Engineer: The target is a bacterial BRCT domain-containing protein: MNPDNPFIGKSIAVTGKLDNYTRDGIKARLLELGAKPVSKVSGRTDYLILGTRPGNKLVKALALEITVLSEQEFERMNS

The starting binder is a nanobody: QVQLQESGGGLVQAGGSLRLSCAASGNTSSLGYMGWYRQAPGKEREFVAAIVWDDETFYADSVKGRFTISRDNAKNTVYLQMNSLKPEDTAVYYCASTNRNYWGQGTQVTVSS

Modelled complex:
Amino acid sequence: MNPDNPFIGKSIAVTGKLDNYTRDGIKARLLELGAKPVSKVSGRTDYLILGTRPGNKLVKALALEITVLSEQEFERMNS
Amino acid sequence: QVQLQESGGGLVQAGGSLRLSCAASGNTSSLGYMGWYRQAPGKEREFVAAIVWDDETFYADSVKGRFTISRDNAKNTVYLQMNSLKPEDTAVYYCASTNRNYWGQGTQVTVSS
């Protein structure tokens, strides 16, 4: 585990379809990074990873001013 | 990394229209959405509208049917067409994008009765 990664201890939701991950794959990756994958967006959510066709999770995240990351931004923050 | 520049604000009579623009520059290839927030004096900032990279659009209930967000990919520019403006729409309008660290400086919209 990279101790400097920004996702340790963070609650992270995912919406839409990602290019490089299945649903199970992104959950496993988040756990590997020390993050807490969450299925719903709430005021305690730290990040939302945005795929294509994101649906209503995006609306809720924007209304709560949760930080939204593209898949590319997520990948860059881990490199 | 990414700079956002808002324009198009101004003073308009109730019932009128304005079109805001937000031009993005820098490393824009990784942006997942662009959108608009607004903040009136003494109030919390609120979400207005967003457009994602696949062109799906989202709106706050207070502006649905009156505002339309669109994008010109050739210019890396997002527009907010605001119709049927009300005094309650008076605010500084901010452009925003992914990672929320990309905010413009804001553009003032004032709707007089």

How does it sit on the target?

Analyst: It has no reliably predicted position. All structures and binding outcomes here are computed by a model rather than measured. Residues are numbered sequentially along each chain, not by an antibody scheme.

Engineer: Are G32→R in the binder's CDR1 and F58→Y in its CDR2 worth making?

Analyst: Not for binding; little change is expected. Neither version settles convincingly on the target, so there are no contacts to compare. The starting design remains the incumbent, the best so far.

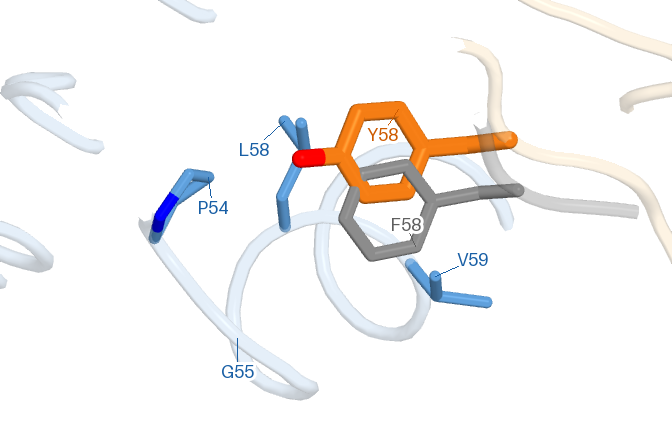
F58→Y is shown with the old side chain in gray, the new one in orange, and target P54, G55, L58 and V59 in blue. In every panel, a dashed line is a polar contact in that particular model; the text follows the consensus of the predictions, so the two can differ.

Engineer: Do Y33→W in CDR1 and V52→I in CDR2 improve or worsen binding?

Analyst: They improve predicted binding, giving a new incumbent. A defined pose appears, with binder W33 against target L62 and V68, and binder I52 against target L50 and P54. The larger side chains plausibly cover this nonpolar surface better, though their contributions cannot be separated.

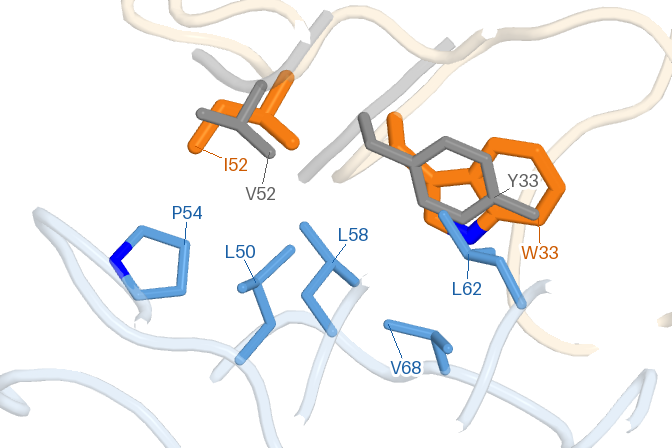
Y33→W and V52→I are shown with target L50, P54, L58, L62 and V68.

Engineer: How do G32→R and, in CDR2, W53→V affect the favorability of binding?

Analyst: It goes down in the prediction, so the incumbent stays. Binder G32 grazes target L50, S70 and E73, while binder W53 rests on target L50, G51 and T52. After the substitutions, the pose is uncertain. Crowding by arginine or loss of the broad ring could be responsible.

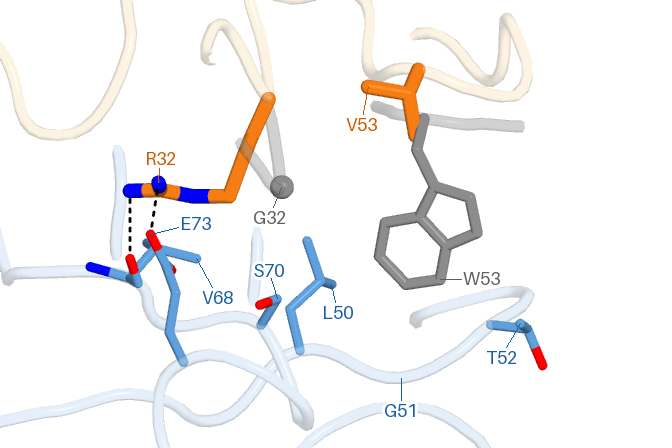
G32→R and W53→V appear with target L50, G51, T52, S70 and E73.

Engineer: Would you anticipate weaker binding with F58→V and, in CDR3, N99→F?

Analyst: Yes, much weaker binding is predicted, and neither is kept. The incumbent's F58 lies against target P54, L58 and V59, and its N99 meets target E73. This design cannot be placed reliably. A bulky nonpolar ring may suit that acidic neighbor poorly, but valine could also contribute.

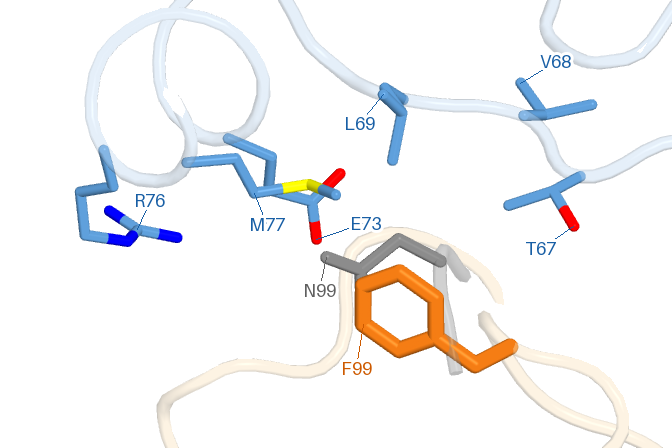
N99→F is shown with target T67, V68, L69, E73, R76 and M77.

Engineer: Is G32→L worth trying with R100→F in CDR3?

Analyst: Probably, yes. A large gain in binding is predicted, and this becomes the incumbent. Where glycine offers little, binder L32 fits against target L50, V68, L69 and S70. Binder R100 sits near the similarly charged target R76, whereas F100 meets target E65 and I66. Filling nonpolar space and relieving repulsion may both help. Binder W103 also reaches target E65, while binder S30, W33 and Y37 each give up a contact.

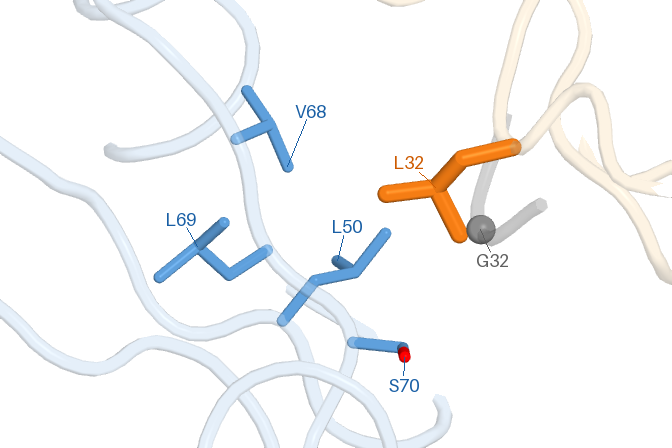
G32→L appears with target L50, V68, L69 and S70.

Engineer: Do W53→R, D54→S and E56→D in CDR2, plus T98→G in CDR3, help or hurt?

Analyst: They help predicted binding, and all four enter the incumbent. Their own contacts do not explain it: binder position 53 loses target L50, 54 and 98 make no lasting contact, and 56 still skims target R53 and P54. However, binder N99 now lies against target T67 and V68 and hydrogen-bonds to the V68 backbone, while binder W103 leaves target E65. Perhaps the neighboring glycine lets CDR3 settle differently.

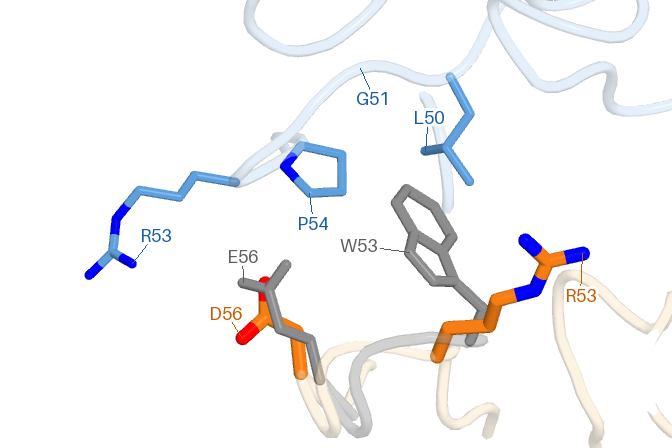
E56→D and W53→R are shown with target L50, G51, R53 and P54.

Engineer: What happens to affinity with L32→G, W33→Y, N99→G and F100→R?

Analyst: Predicted affinity falls sharply, so the incumbent stands. Binder G32 loses leucine's fit against target V68, L69 and S70, and binder R100 only brushes target T67 instead of resting on E65. Binder framework residue F47 loses target V59 and A63. Binder Y33 still meets target L62, and binder G99 hydrogen-bonds through its backbone to target V68 and E73, but these apparently cannot replace the lost packing.

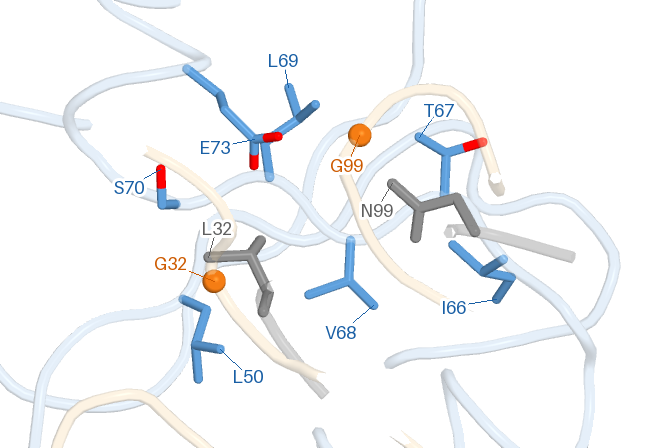
L32→G and N99→G appear with target T67, V68, L69, S70 and E73.

Engineer: Would L32→G with F100→S bind less well than the incumbent?

Analyst: Yes, far weaker binding is expected, and both are dropped. Binder G32 only skims target L50 and S70, and binder S100 leaves target E65 for a faint touch on T67. Binder N99 also loses its hydrogen bond to target V68, suggesting that the larger side chains help hold it in place.

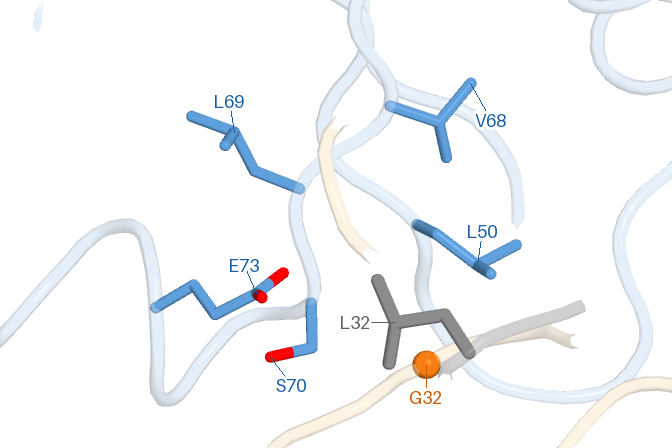
L32→G is shown with target L50, V68, L69, S70 and E73.

Engineer: What about L32→I with N99→G? Worth it?

Analyst: Probably not; binding is predicted to fall steeply, so neither is kept. Binder I32 reaches the same target residues as leucine, but binder G99 loses the hydrogen bond and hardly meets target T67 and V68. That points toward the missing asparagine, although isoleucine's different branching may matter too.

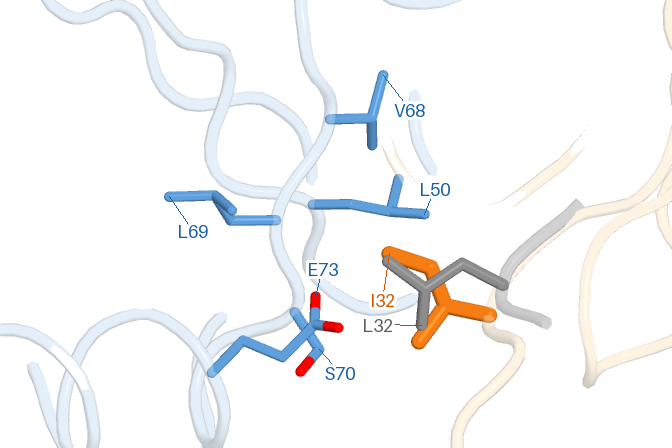
L32→I appears with target L50, V68, L69, S70 and E73.

Engineer: Do L32→V, I52→L, D56→S and F100→M improve or worsen binding?

Analyst: They worsen it greatly in the model, and the incumbent holds. The shorter binder V32 meets target L50 and S70 but misses V68 and L69. Binder S56 and M100 have no stable contacts, and binder N99 loses its hydrogen bond. Binder L52 adds target L58 to its contact with P54, apparently too little compensation. Being nonpolar seems insufficient without the appropriate shape.

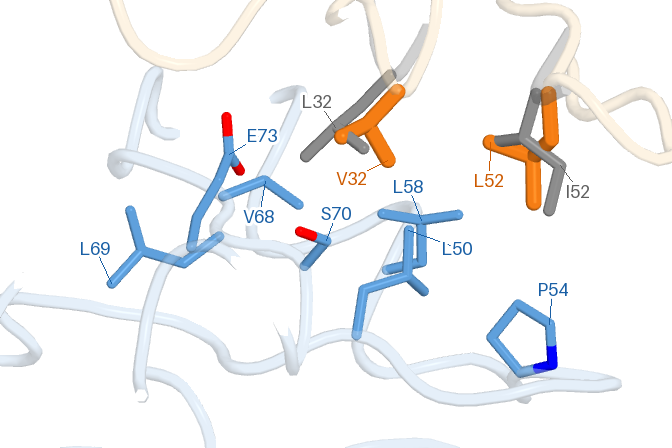
L32→V and I52→L are shown with target L50, P54, L58, V68, L69 and S70.

Engineer: How is affinity affected by L32→K, F58→M, F100→H and, in CDR2, Y59→T?

Analyst: Computed affinity drops a long way, so none carries forward. Binder K32 gains a salt bridge to target E73 and a hydrogen bond to the target V68 backbone, and binder H100 retains target E65. Binder M58 loses target P54, and binder T59 loses a light touch on target V59. The contacts leave the size of the drop unexplained; stripping water from lysine may cost more than its new bonds repay.

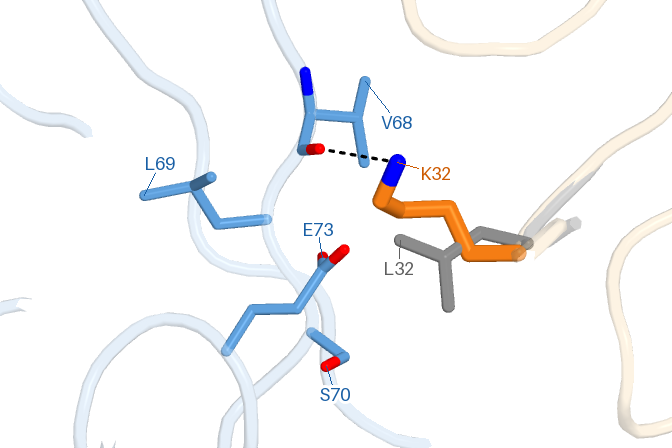
L32→K appears with target V68, L69, S70 and E73.

Engineer: Would you expect weaker binding from L32→N and F100→N?

Analyst: Yes, far weaker by prediction, leaving the incumbent in place. Binder N32 hydrogen-bonds to target E73 but gives up V68 and L69. Binder N100 stays against target E65 and bonds to its backbone. Such hydrogen bonds replace ones to water, so they may not offset lost nonpolar burial.

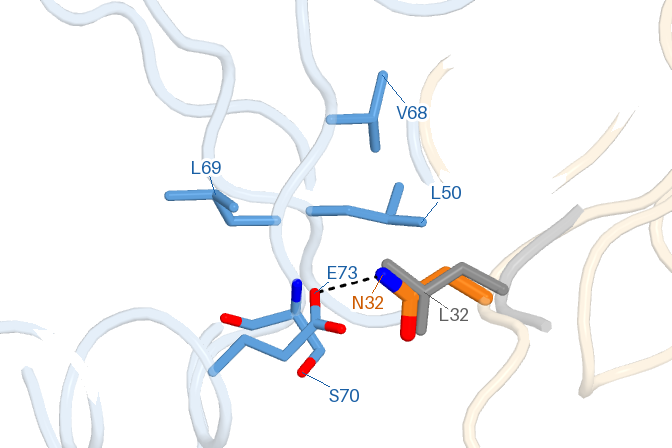
L32→N is shown with target L50, V68, L69, S70 and E73.

Engineer: Is it worth combining T28→I in CDR1 with D55→G, D56→E and F58→H in CDR2?

Analyst: Not for binding; no real change is expected, and the incumbent stays. Binder positions 28 and 55 have no persistent contact either way, and 56 still grazes target R53 and P54. Binder H58 loses target P54 but keeps L58 and V59, suggesting some latitude there.

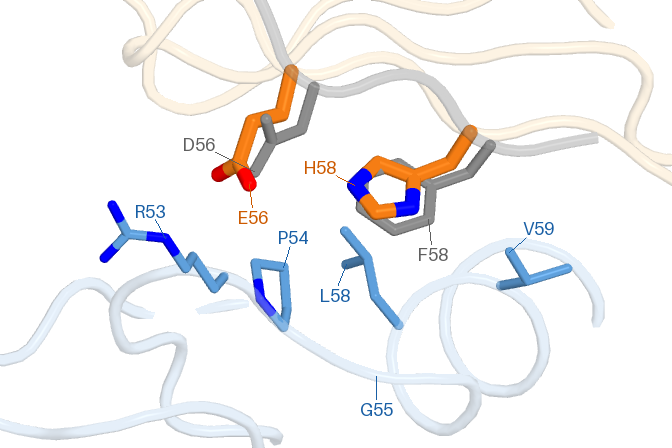
F58→H and D56→E appear with target R53, P54, G55, L58 and V59.

Engineer: Do L32→V, A50→L in CDR2, D56→N and N99→I help or hurt?

Analyst: They hurt predicted binding badly and are discarded. No dependable pose remains to explain why. Isoleucine cannot make the side-chain hydrogen bond of binder N99, valine shortens binder position 32, and leucine may crowd the spot where binder A50 just reaches target L62.

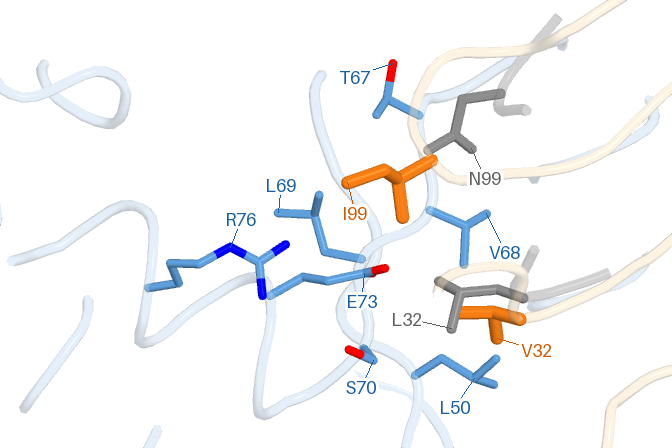
N99→I and L32→V are shown with target T67, V68, L69, S70 and E73.

Engineer: How does the favorability of binding respond to L32→R and Y59→F?

Analyst: It is predicted to fall sharply, so neither is adopted. Binder F59 brushes target V59 just as tyrosine does, which casts suspicion on arginine. Binder R32 forms a salt bridge with target E73, but abandons V68 and L69 and approaches the positive target R76. Lost packing and repulsion probably outweigh the attraction.

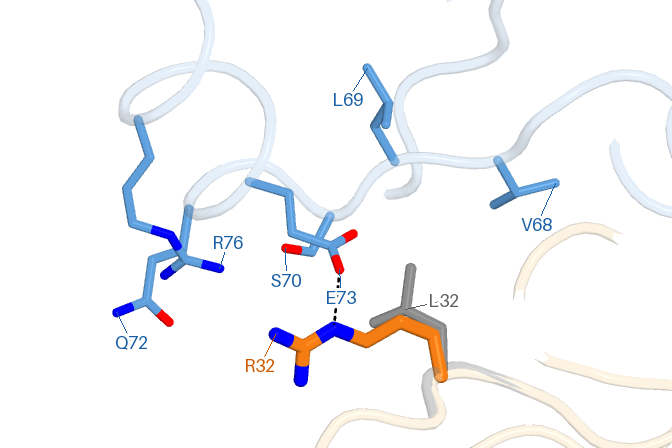
L32→R appears with target V68, L69, S70, Q72, E73 and R76.

Engineer: Would L32→G with F100→E bind less well than the incumbent?

Analyst: Yes, a large loss is predicted, and the incumbent remains. Binder G32 again makes only glancing contact, and binder E100 merely skims target E65, I66 and T67. Binder N99 loses its hydrogen bond, and binder F47 loses target V59. An acid beside target E65 may be unfavorable, but its effect cannot be separated from removing leucine.

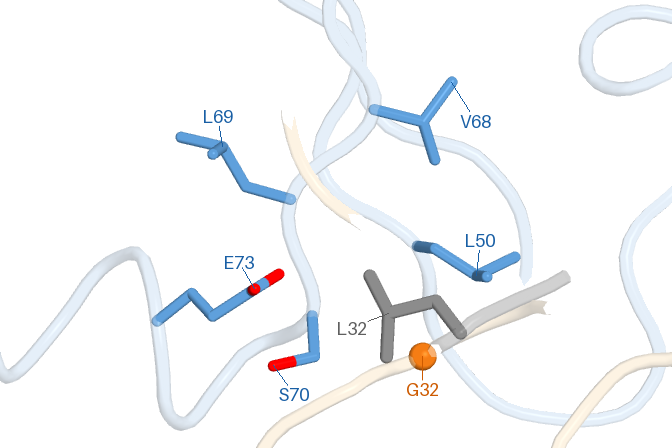
L32→G is shown with target L50, V68, L69, S70 and E73.

Engineer: Are I52→M and F58→P worth making?

Analyst: Not for binding, which is expected to stay about the same, so neither is kept. Binder M52 shifts from target P54 to L58, and binder P58 covers target L58 and L62 instead of P54, L58 and V59. Binder D56 takes up target P54, so the contacts seem to be redistributed at little cost.

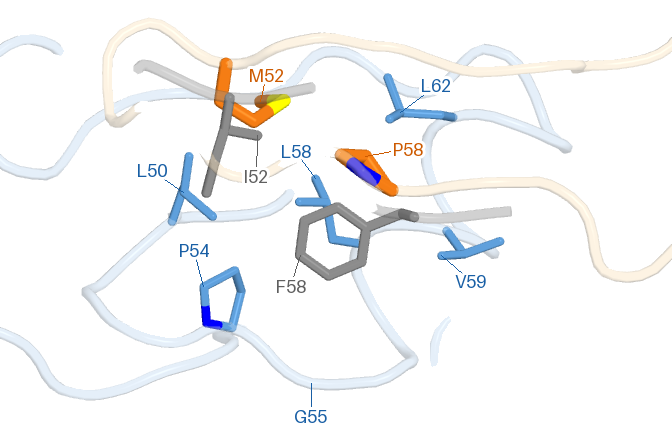
F58→P and I52→M appear with target P54, L58, V59 and L62.

Engineer: Which design comes out best overall?

Analyst: The one carrying G32→L, Y33→W, V52→I, W53→R, D54→S, E56→D, T98→G and R100→F. It has a confidently modelled interface and is predicted to bind far better than the start.

Its sequence is: QVQLQESGGGLVQAGGSLRLSCAASGNTSSLLWMGWYRQAPGKEREFVAAIIRSDDTFYADSVKGRFTISRDNAKNTVYLQMNSLKPEDTAVYYCASGNFNYWGQGTQVTVSS

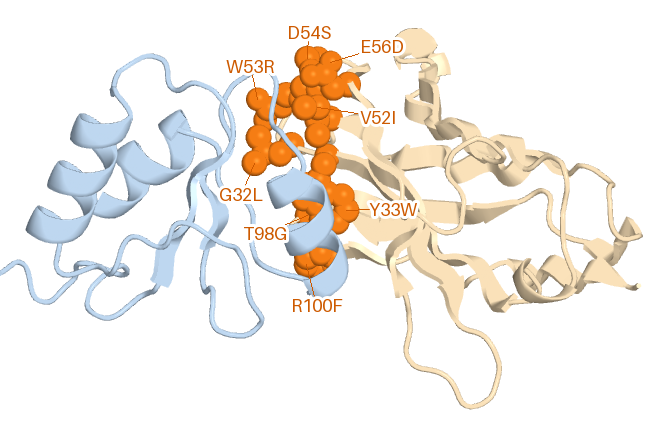
The whole final complex shows the target in pale blue and the binder in pale orange, with side chains that differ from the start as orange spheres.

Engineer: What does this target want from a binder?

Analyst: The predictions favor leucine at binder position 32 against target V68, L69 and S70, asparagine at binder 99 bonding to the target V68 backbone, and phenylalanine at binder 100 against target E65. These preferences are inferred from combined substitutions, since none is tested alone.

They also favor aromatic cover for the target's helical patch at L58, V59, L62 and A63, supplied by binder W33, Y37, F47 and F58, with binder I52 on nearby target P54. Binder positions 52 and 58 tolerate some alternatives. In the binder framework, Y37 hydrogen-bonds to the target L62 backbone and R45 forms a salt bridge with target E65, though neither is varied.

The predictions disfavor designs that make binder 32 smaller, polar or charged, or that replace binder N99 or F100. In particular, they favor keeping the close fit on target V68 and L69 over trading it for a polar bond to target E73.